# Mutating a minibinder against a DUF669 domain-containing protein

Target, a DUF669 domain-containing protein from Bacillota: MSIFDGYKREEYHHLTPGDYRVVITEVQEAVSRTSGNPMLIVSVKPNGSDITIKHYIVKNQWFNRNLTELKDSFKIAEGDNEILGWIGAMGAAKLIEDDNGYMKVRRFISPQRQADLPEWQGEAPQRQQVSDFSQVDLDDDDLPF

Starting binder, 63 residues: NRRRLSREERLRAFFEYYLANRGKRSDDDLYEMAKDFFHDDFELFLEFAAIVQRFLEAERRRQ

A model of the two together, with the target as the first chain:
Amino acid sequence: MSIFDGYKREEYHHLTPGDYRVVITEVQEAVSRTSGNPMLIVSVKPNGSDITIKHYIVKNQWFNRNLTELKDSFKIAEGDNEILGWIGAMGAAKLIEDDNGYMKVRRFISPQRQADLPEWQGEAPQRQQVSDFSQVDLDDDDLPF
Amino acid sequence: NRRRLSREERLRAFFEYYLANRGKRSDDDLYEMAKDFFHDDFELFLEFAAIVQRFLEAERRRQ
Repeated sequence: MSIFDGYKREEYHHLTPGDYRVVITEVQEAVSRTSGNPMLIVSVKPNGSDITIKHYIVKNQWFNRNLTELKDSFKIAEGDNEILGWIGAMGAAKLIEDDNGYMKVRRFISPQRQADLPEWQGEAPQRQQVSDFSQVDLDDDDLPF
Repeated sequence: NRRRLSREERLRAFFEYYLANRGKRSDDDLYEMAKDFFHDDFELFLEFAAIVQRFLEAERRRQ
């Protein structure tokens, strides 16, 4: 019997489809080239992975549903539209794999369903505090975009 | 026939499905089904969403 009998490669950090805690790492406002409508580009980092997944919320007939789902998941108050302040918020997402092998956010998950998810691995970013920059040249490296 | 549909054919196919099912399924259900149908091509999903939006706007104007 060889010491190597039963060996299988361990891929503990490979991201697979499923439900994950996620942290917002970037939020950008843009315009959809497809419709000309405004949209949000929300970048999230899944628990246990160093990848970033971009999720797009276009201002179309489903915007209210999609934004509500996002705000609920990340515990962002209904009137809080300061998107730079969303960076560092933790919520949860169902991740799926498309036919090309890329991970996508299928939906954001309500706080009630988050309790059973694995704890965050490592140091999560704190939500970004907006400070007054009226009198000081700012280092661009201190801004999230 | 097992031919893969072109992007335009996929848009037409699901838009026709959407039109046929609006009274039978909720808008939320149709949205979830659209996300599943276009899961592998997000730009195509956005094209579908834009087509539906323009259709609904045109409907409102005819009132």

The binder's second helix lay against helical target residues W62, R65 and N66 and strand residue R106. The following loop approached target D99, and the third helix met target T34, N37, Y56, V58, Q61 and W62. All structures and binding outcomes were computed, and none came from experiment.

## 1. Q53F

Binder Q53, in the third helix, hydrogen-bonded to target N37. For the Q53F variant, predicted binding deteriorated sharply. The complex could not be modelled reliably, leaving the new contacts unknown. Phenylalanine cannot replace the amide's hydrogen bond, which may explain the loss. The starting binder remained the running best.

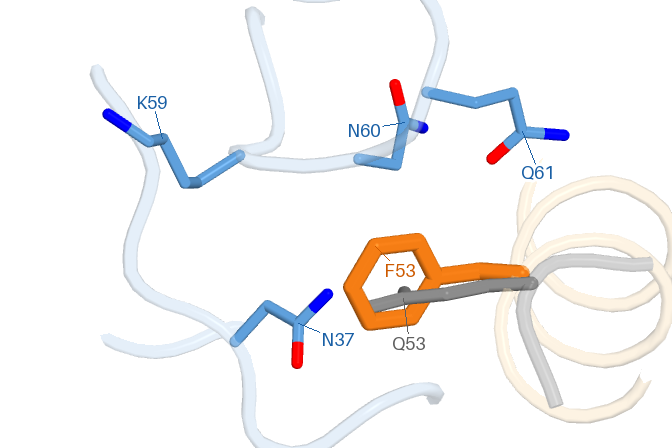
Q53F near target N37 and Q61, with the old side chain gray, the new one orange and target residues blue. These views use one predicted model apiece and draw its polar contacts as dashes; a bond that most other predictions lack is treated as absent in the text.

## 2. E32Y and F45L

Binder E32, in the second helix, formed salt bridges with target R65 and R106, while third-helix F45 rested on target W62. Together, E32Y and F45L worsened predicted binding and were discarded. Y32 hydrogen-bonded to target E69 and lay against R106 and R107, but L45 made no lasting contact. The lost charge, the lost aromatic packing or both could have been responsible.

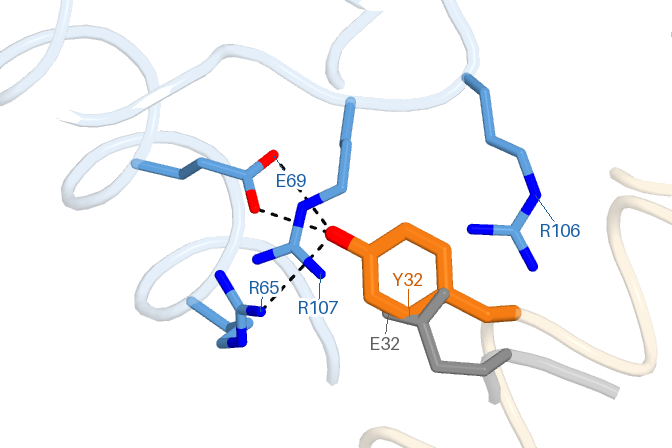
E32Y with target R65, E69, R106 and R107.

## 3. D36Y

Binder D36, in the second helix, formed a salt bridge with target R106. D36Y likely made the binder much looser in the model and was dropped. No dependable binding arrangement emerged. A bulky, neutral ring was presumably a poor substitute for a small carboxylate beside arginine.

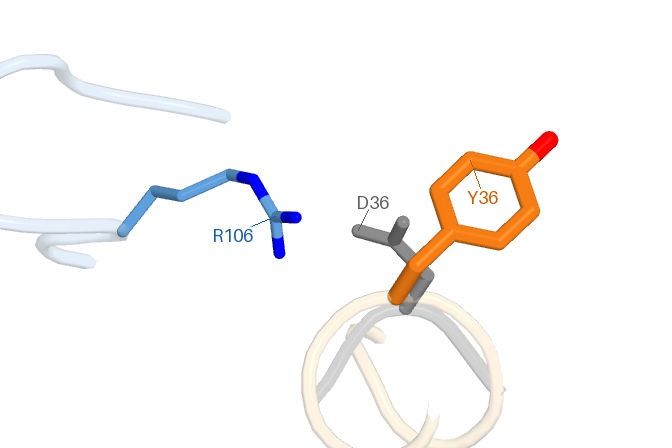
D36Y with target R106.

## 4. L46A

Binder L46, in the third helix, packed against target T34 and V58. Against the running best, the L46A variant roughly tied on predicted affinity and was not adopted. Alanine still touched T34 but fell short of V58, and binder D27 gained a hydrogen bond to target W62. Leucine's hydrophobic bulk appeared dispensable.

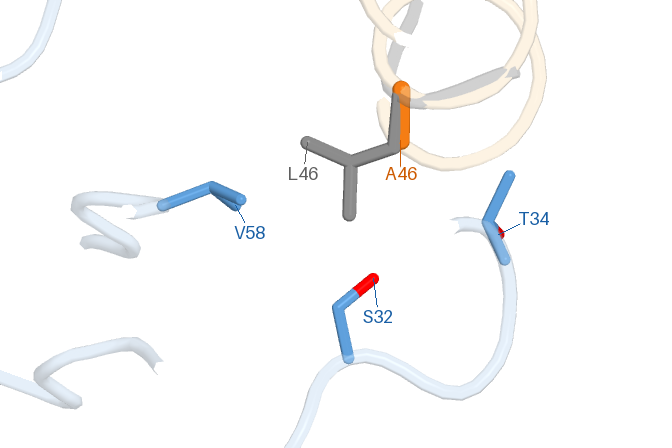
L46A with target S32, T34 and V58.

## 5. L46E

The same leucine, lying against target T34 and V58, was changed to glutamate. The L46E mutation boosted predicted affinity, and this design became the running best. E46 packed only against T34, so the contacts did not explain the gain. A polar side chain may have suited this hydroxyl-rich part of the target.

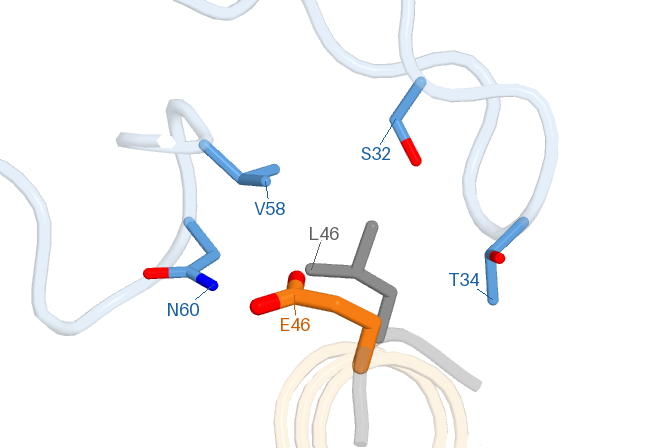
L46E with target S32, T34, V58 and N60.

## 6. Q53T

Threonine replaced binder Q53, the hydrogen-bond partner of target N37. For the Q53T variant, computed binding deteriorated greatly, and glutamine was kept. T53 only grazed target Q61. The binder's loop gained contacts with target I96 and D98, but binder F45 left target W62. Although polar, threonine was probably too short to reach N37.

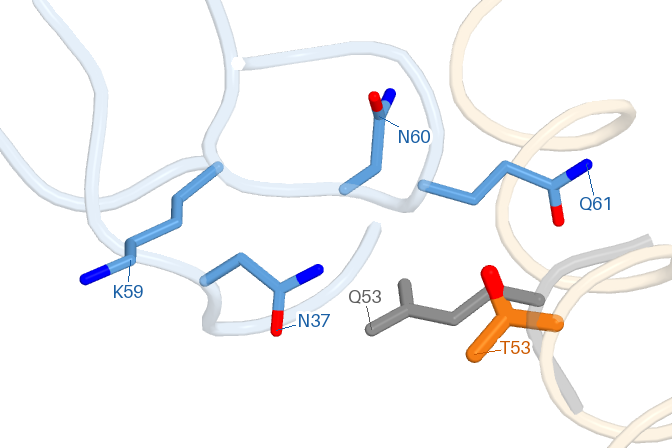
Q53T with target N37, K59, N60 and Q61.

## 7. D28Q

Binder D28, in the second helix, met target R65 through packing, a salt bridge and a backbone hydrogen bond. D28Q tended to worsen modelled binding and was set aside. Glutamine still hydrogen-bonded to R65 but could not form a salt bridge, and binder E32 also lost its bridge to that arginine. Weaker charge pairing around R65 was the likely cost.

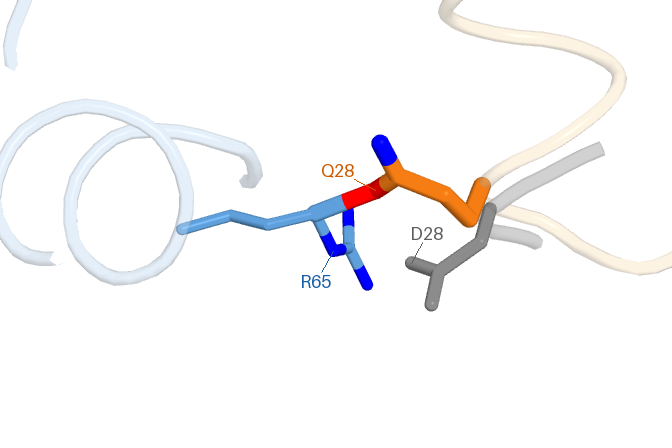
D28Q with target R65.

## 8. Q53A

Binder Q53, which hydrogen-bonded to target N37, was trimmed to alanine. Relative to the running best, Q53A was predicted to make a looser binder and was not retained. A53 merely brushed target Q61, while binder F42 gained contact with target V58 and binder E46 with target S35. Since even a small residue fared worse, crowding alone seemed unlikely to explain this position's sensitivity.

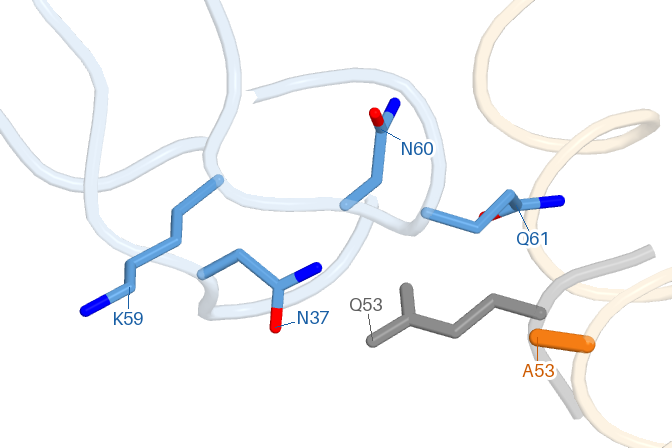
Q53A with target N37, K59, N60 and Q61.

## 9. Q53L

Leucine, similar in size but nonpolar, replaced binder Q53 opposite target N37. Against the running best, the Q53L variant lost heavily on predicted affinity and was discarded. L53 scarcely met target Q61, and added contacts elsewhere with target V58, I96 and D98 did not compensate. The position apparently needed both reach and a hydrogen-bonding tip.

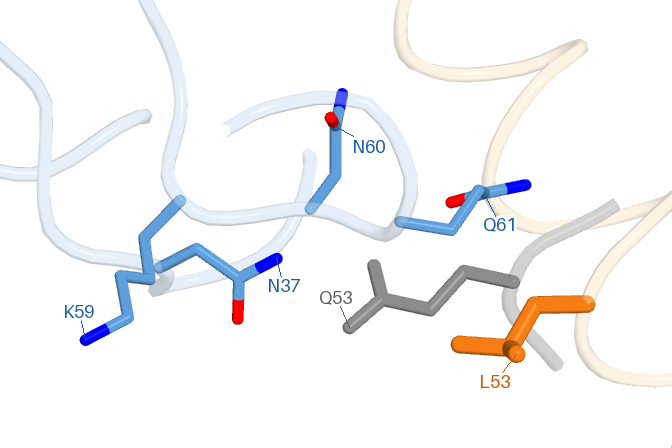
Q53L with target N37, K59, N60 and Q61.

## 10. K35E

Binder K35, in the second helix, packed against target R106 and hydrogen-bonded to its backbone, despite lying near the positive charges of R106 and R107. The K35E mutation compromised predicted affinity, so lysine stayed. E35 formed a salt bridge with R106, but the backbone bond vanished and binder E32 lost its own bridge to R106. The new acid may simply have competed with an existing one.

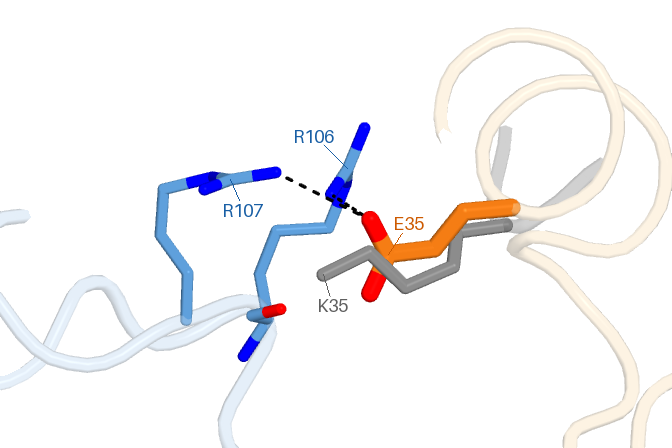
K35E with target R106 and R107.

## 11. Y31F and D40N

Binder Y31, in the second helix, packed against target W62 and R65 and hydrogen-bonded to N66. Binder D40, in the loop, sat against the like-charged target D99. With Y31F and D40N, predicted binding persisted about unchanged, and neither was adopted. F31 kept the packing without the hydrogen bond, while N40 hydrogen-bonded to the side chain and backbone of D99. The effects may have cancelled, or both may have been small.

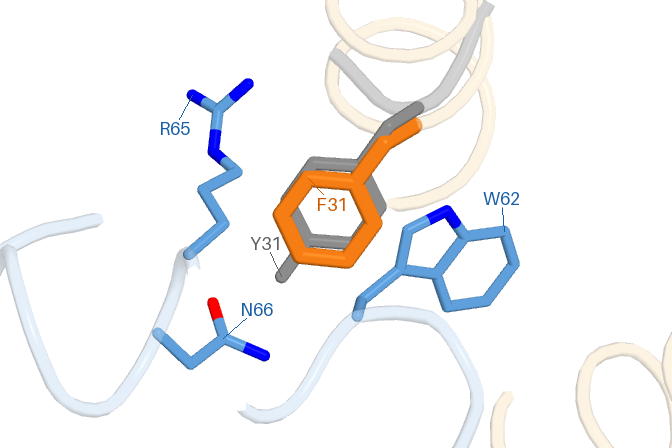
Y31F with target W62, R65 and N66.

## 12. Y31E

Glutamate replaced binder Y31, which lay against target W62 and R65 and hydrogen-bonded to N66. Y31E tended to improve modelled binding and joined L46E in the running best. E31 preserved the W62 packing and N66 hydrogen bond and added a salt bridge to R65, a combination that plausibly drove the gain.

Elsewhere, binder D28 lost its salt bridge to R65, and binder K35 its bond to the R106 backbone. New hydrogen bonds linked binder D27 to target W62 and binder H39 to target D99.

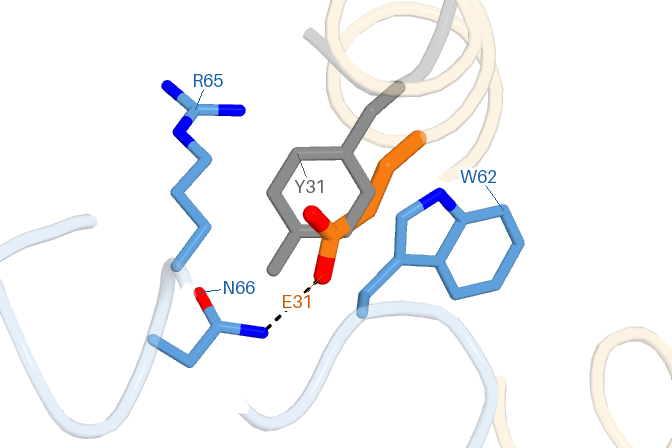
Y31E with target W62, R65 and N66.

## 13. F42P

Binder F42, early in the third helix, packed against target Y56 and V58. F42P likely made the binder looser in the model and was not kept. P42 only skimmed target F145, and binder D40 lost its packing against target I96 and its salt bridge with R106. With aspartate at position 40, the smaller, rigid proline seemed to seat this region poorly.

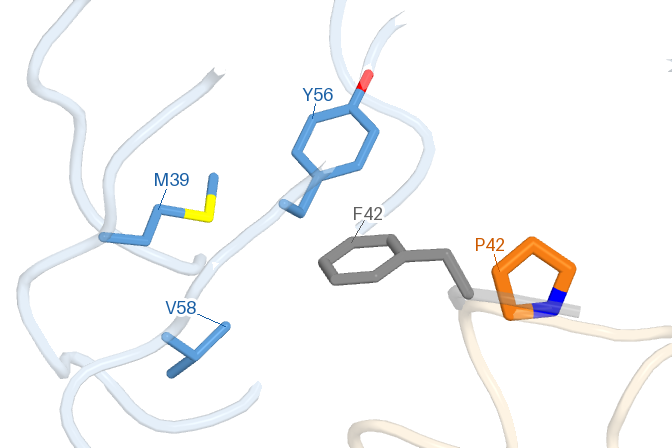
F42P with target M39, Y56 and V58.

## 14. R54Y

Binder R54, in the third helix, made only marginal contact with target T34. Against the running best, the R54Y variant lost badly on computed affinity and was dropped. Y54 found no stable partner, while the hydrogen bond from binder D27 to target W62 and the salt bridge from binder D40 to target R106 disappeared. Local contacts did not explain so large a loss.

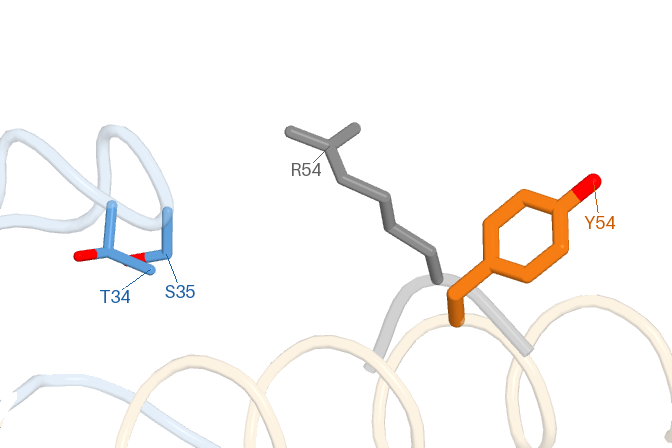
R54Y with target T34 and S35.

## 15. D40M and F42P

Binder D40 touched target I96 and formed a salt bridge with R106, while binder F42 packed against target Y56 and V58. Together, D40M and F42P boosted predicted affinity, and both entered the running best. M40 lay against target I96, K104 and R106, and P42 against target Y56, P144 and F145.

Because F42P alone had fared worse, D40M made the difference in the proline background. Its flexible, nonpolar side chain probably suited isoleucine and the aliphatic stems of lysine and arginine. D40M was not tested alone, so whether proline helped remained unknown.

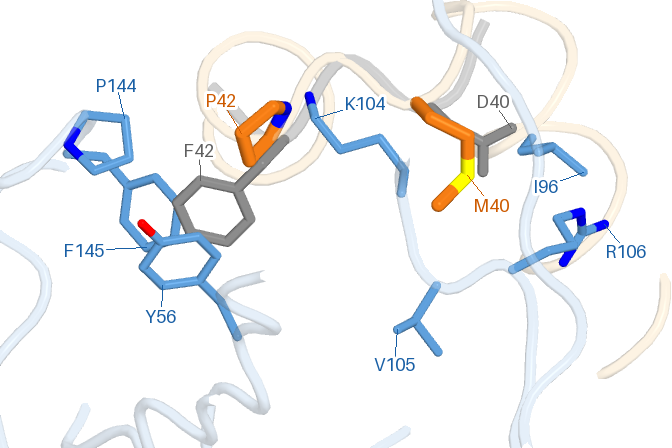
D40M and F42P with target Y56, I96, K104, R106, P144 and F145.

## 16. D27Y and E31Q

In the second helix, binder D27 made a backbone hydrogen bond with target W62. Binder E31 touched W62, hydrogen-bonded to target N66 and formed a salt bridge with R65. For the D27Y and E31Q variant, predicted binding deteriorated steeply, and both were rejected. Y27 kept the backbone bond and packed against target Q61 and W62, while Q31 retained all but the salt bridge. Removing acids near R65 may have been costly, though neither mutation was isolated.

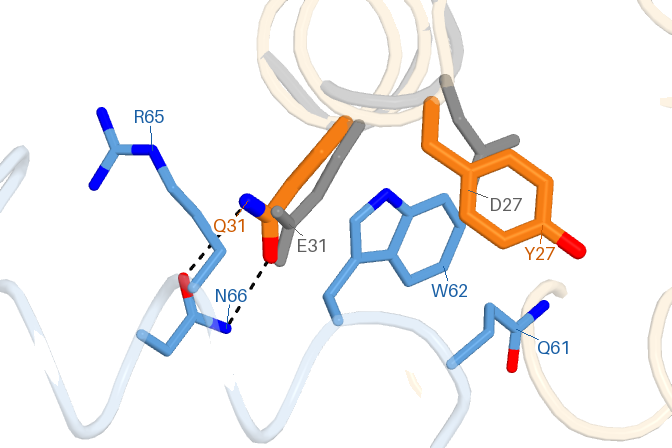
D27Y and E31Q with target Q61, W62, R65 and N66.

## 17. R25K and E46A

Binder R25, in a loop, had no persistent target contact. Binder E46 by now hydrogen-bonded to target S32 and S35 and packed against T34, V58 and F145. Combined, R25K and E46A greatly worsened predicted binding and were discarded. K25 likewise stayed clear of the target. A46 kept only the T34 and F145 contacts, and binder H39 and M40 also lost contacts. Losing the serine hydrogen bonds was a plausible cause, but an effect of R25K could not be excluded.

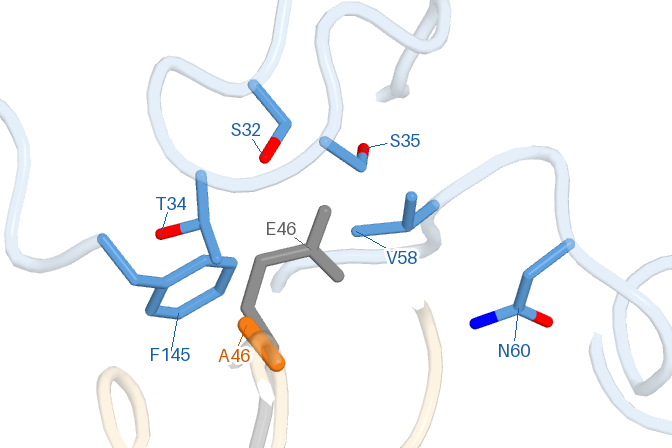
E46A with target S32, T34, S35, V58 and F145.

## The resulting binder

The best design overall came from design 15 and carried Y31E, D40M, F42P and L46E. It was predicted to bind far better than the starting binder, with a confidently modelled interface.

Final sequence: NRRRLSREERLRAFFEYYLANRGKRSDDDLEEMAKDFFHMDPELFEEFAAIVQRFLEAERRRQ

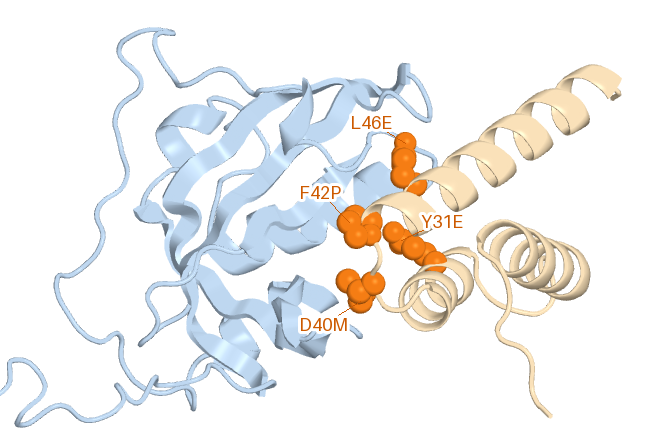
The final complex, with the target pale blue, the binder pale orange and side chains that differ from the start as orange spheres.

## What this target wants from a binder

The predictions favored acidic residues at binder positions 28, 31, 32 and 36, facing target R65 and R106, although position 32 was changed only in a pair. More acid was not always better, since lysine outperformed glutamate at 35.

In the third helix, they favored glutamine at 53, which reached target N37, and glutamate at 46, beside target S32, T34 and S35. Nonpolar packing came from binder M40 against target I96, K104 and R106, from binder P42 against target Y56, P144 and F145, and from binder F45 against target W62.

The predictions argued against short or hydrophobic residues at 53, neutralizing the acids around target R65, tyrosine at 36 or 54, and proline at 42 while aspartate remained at 40.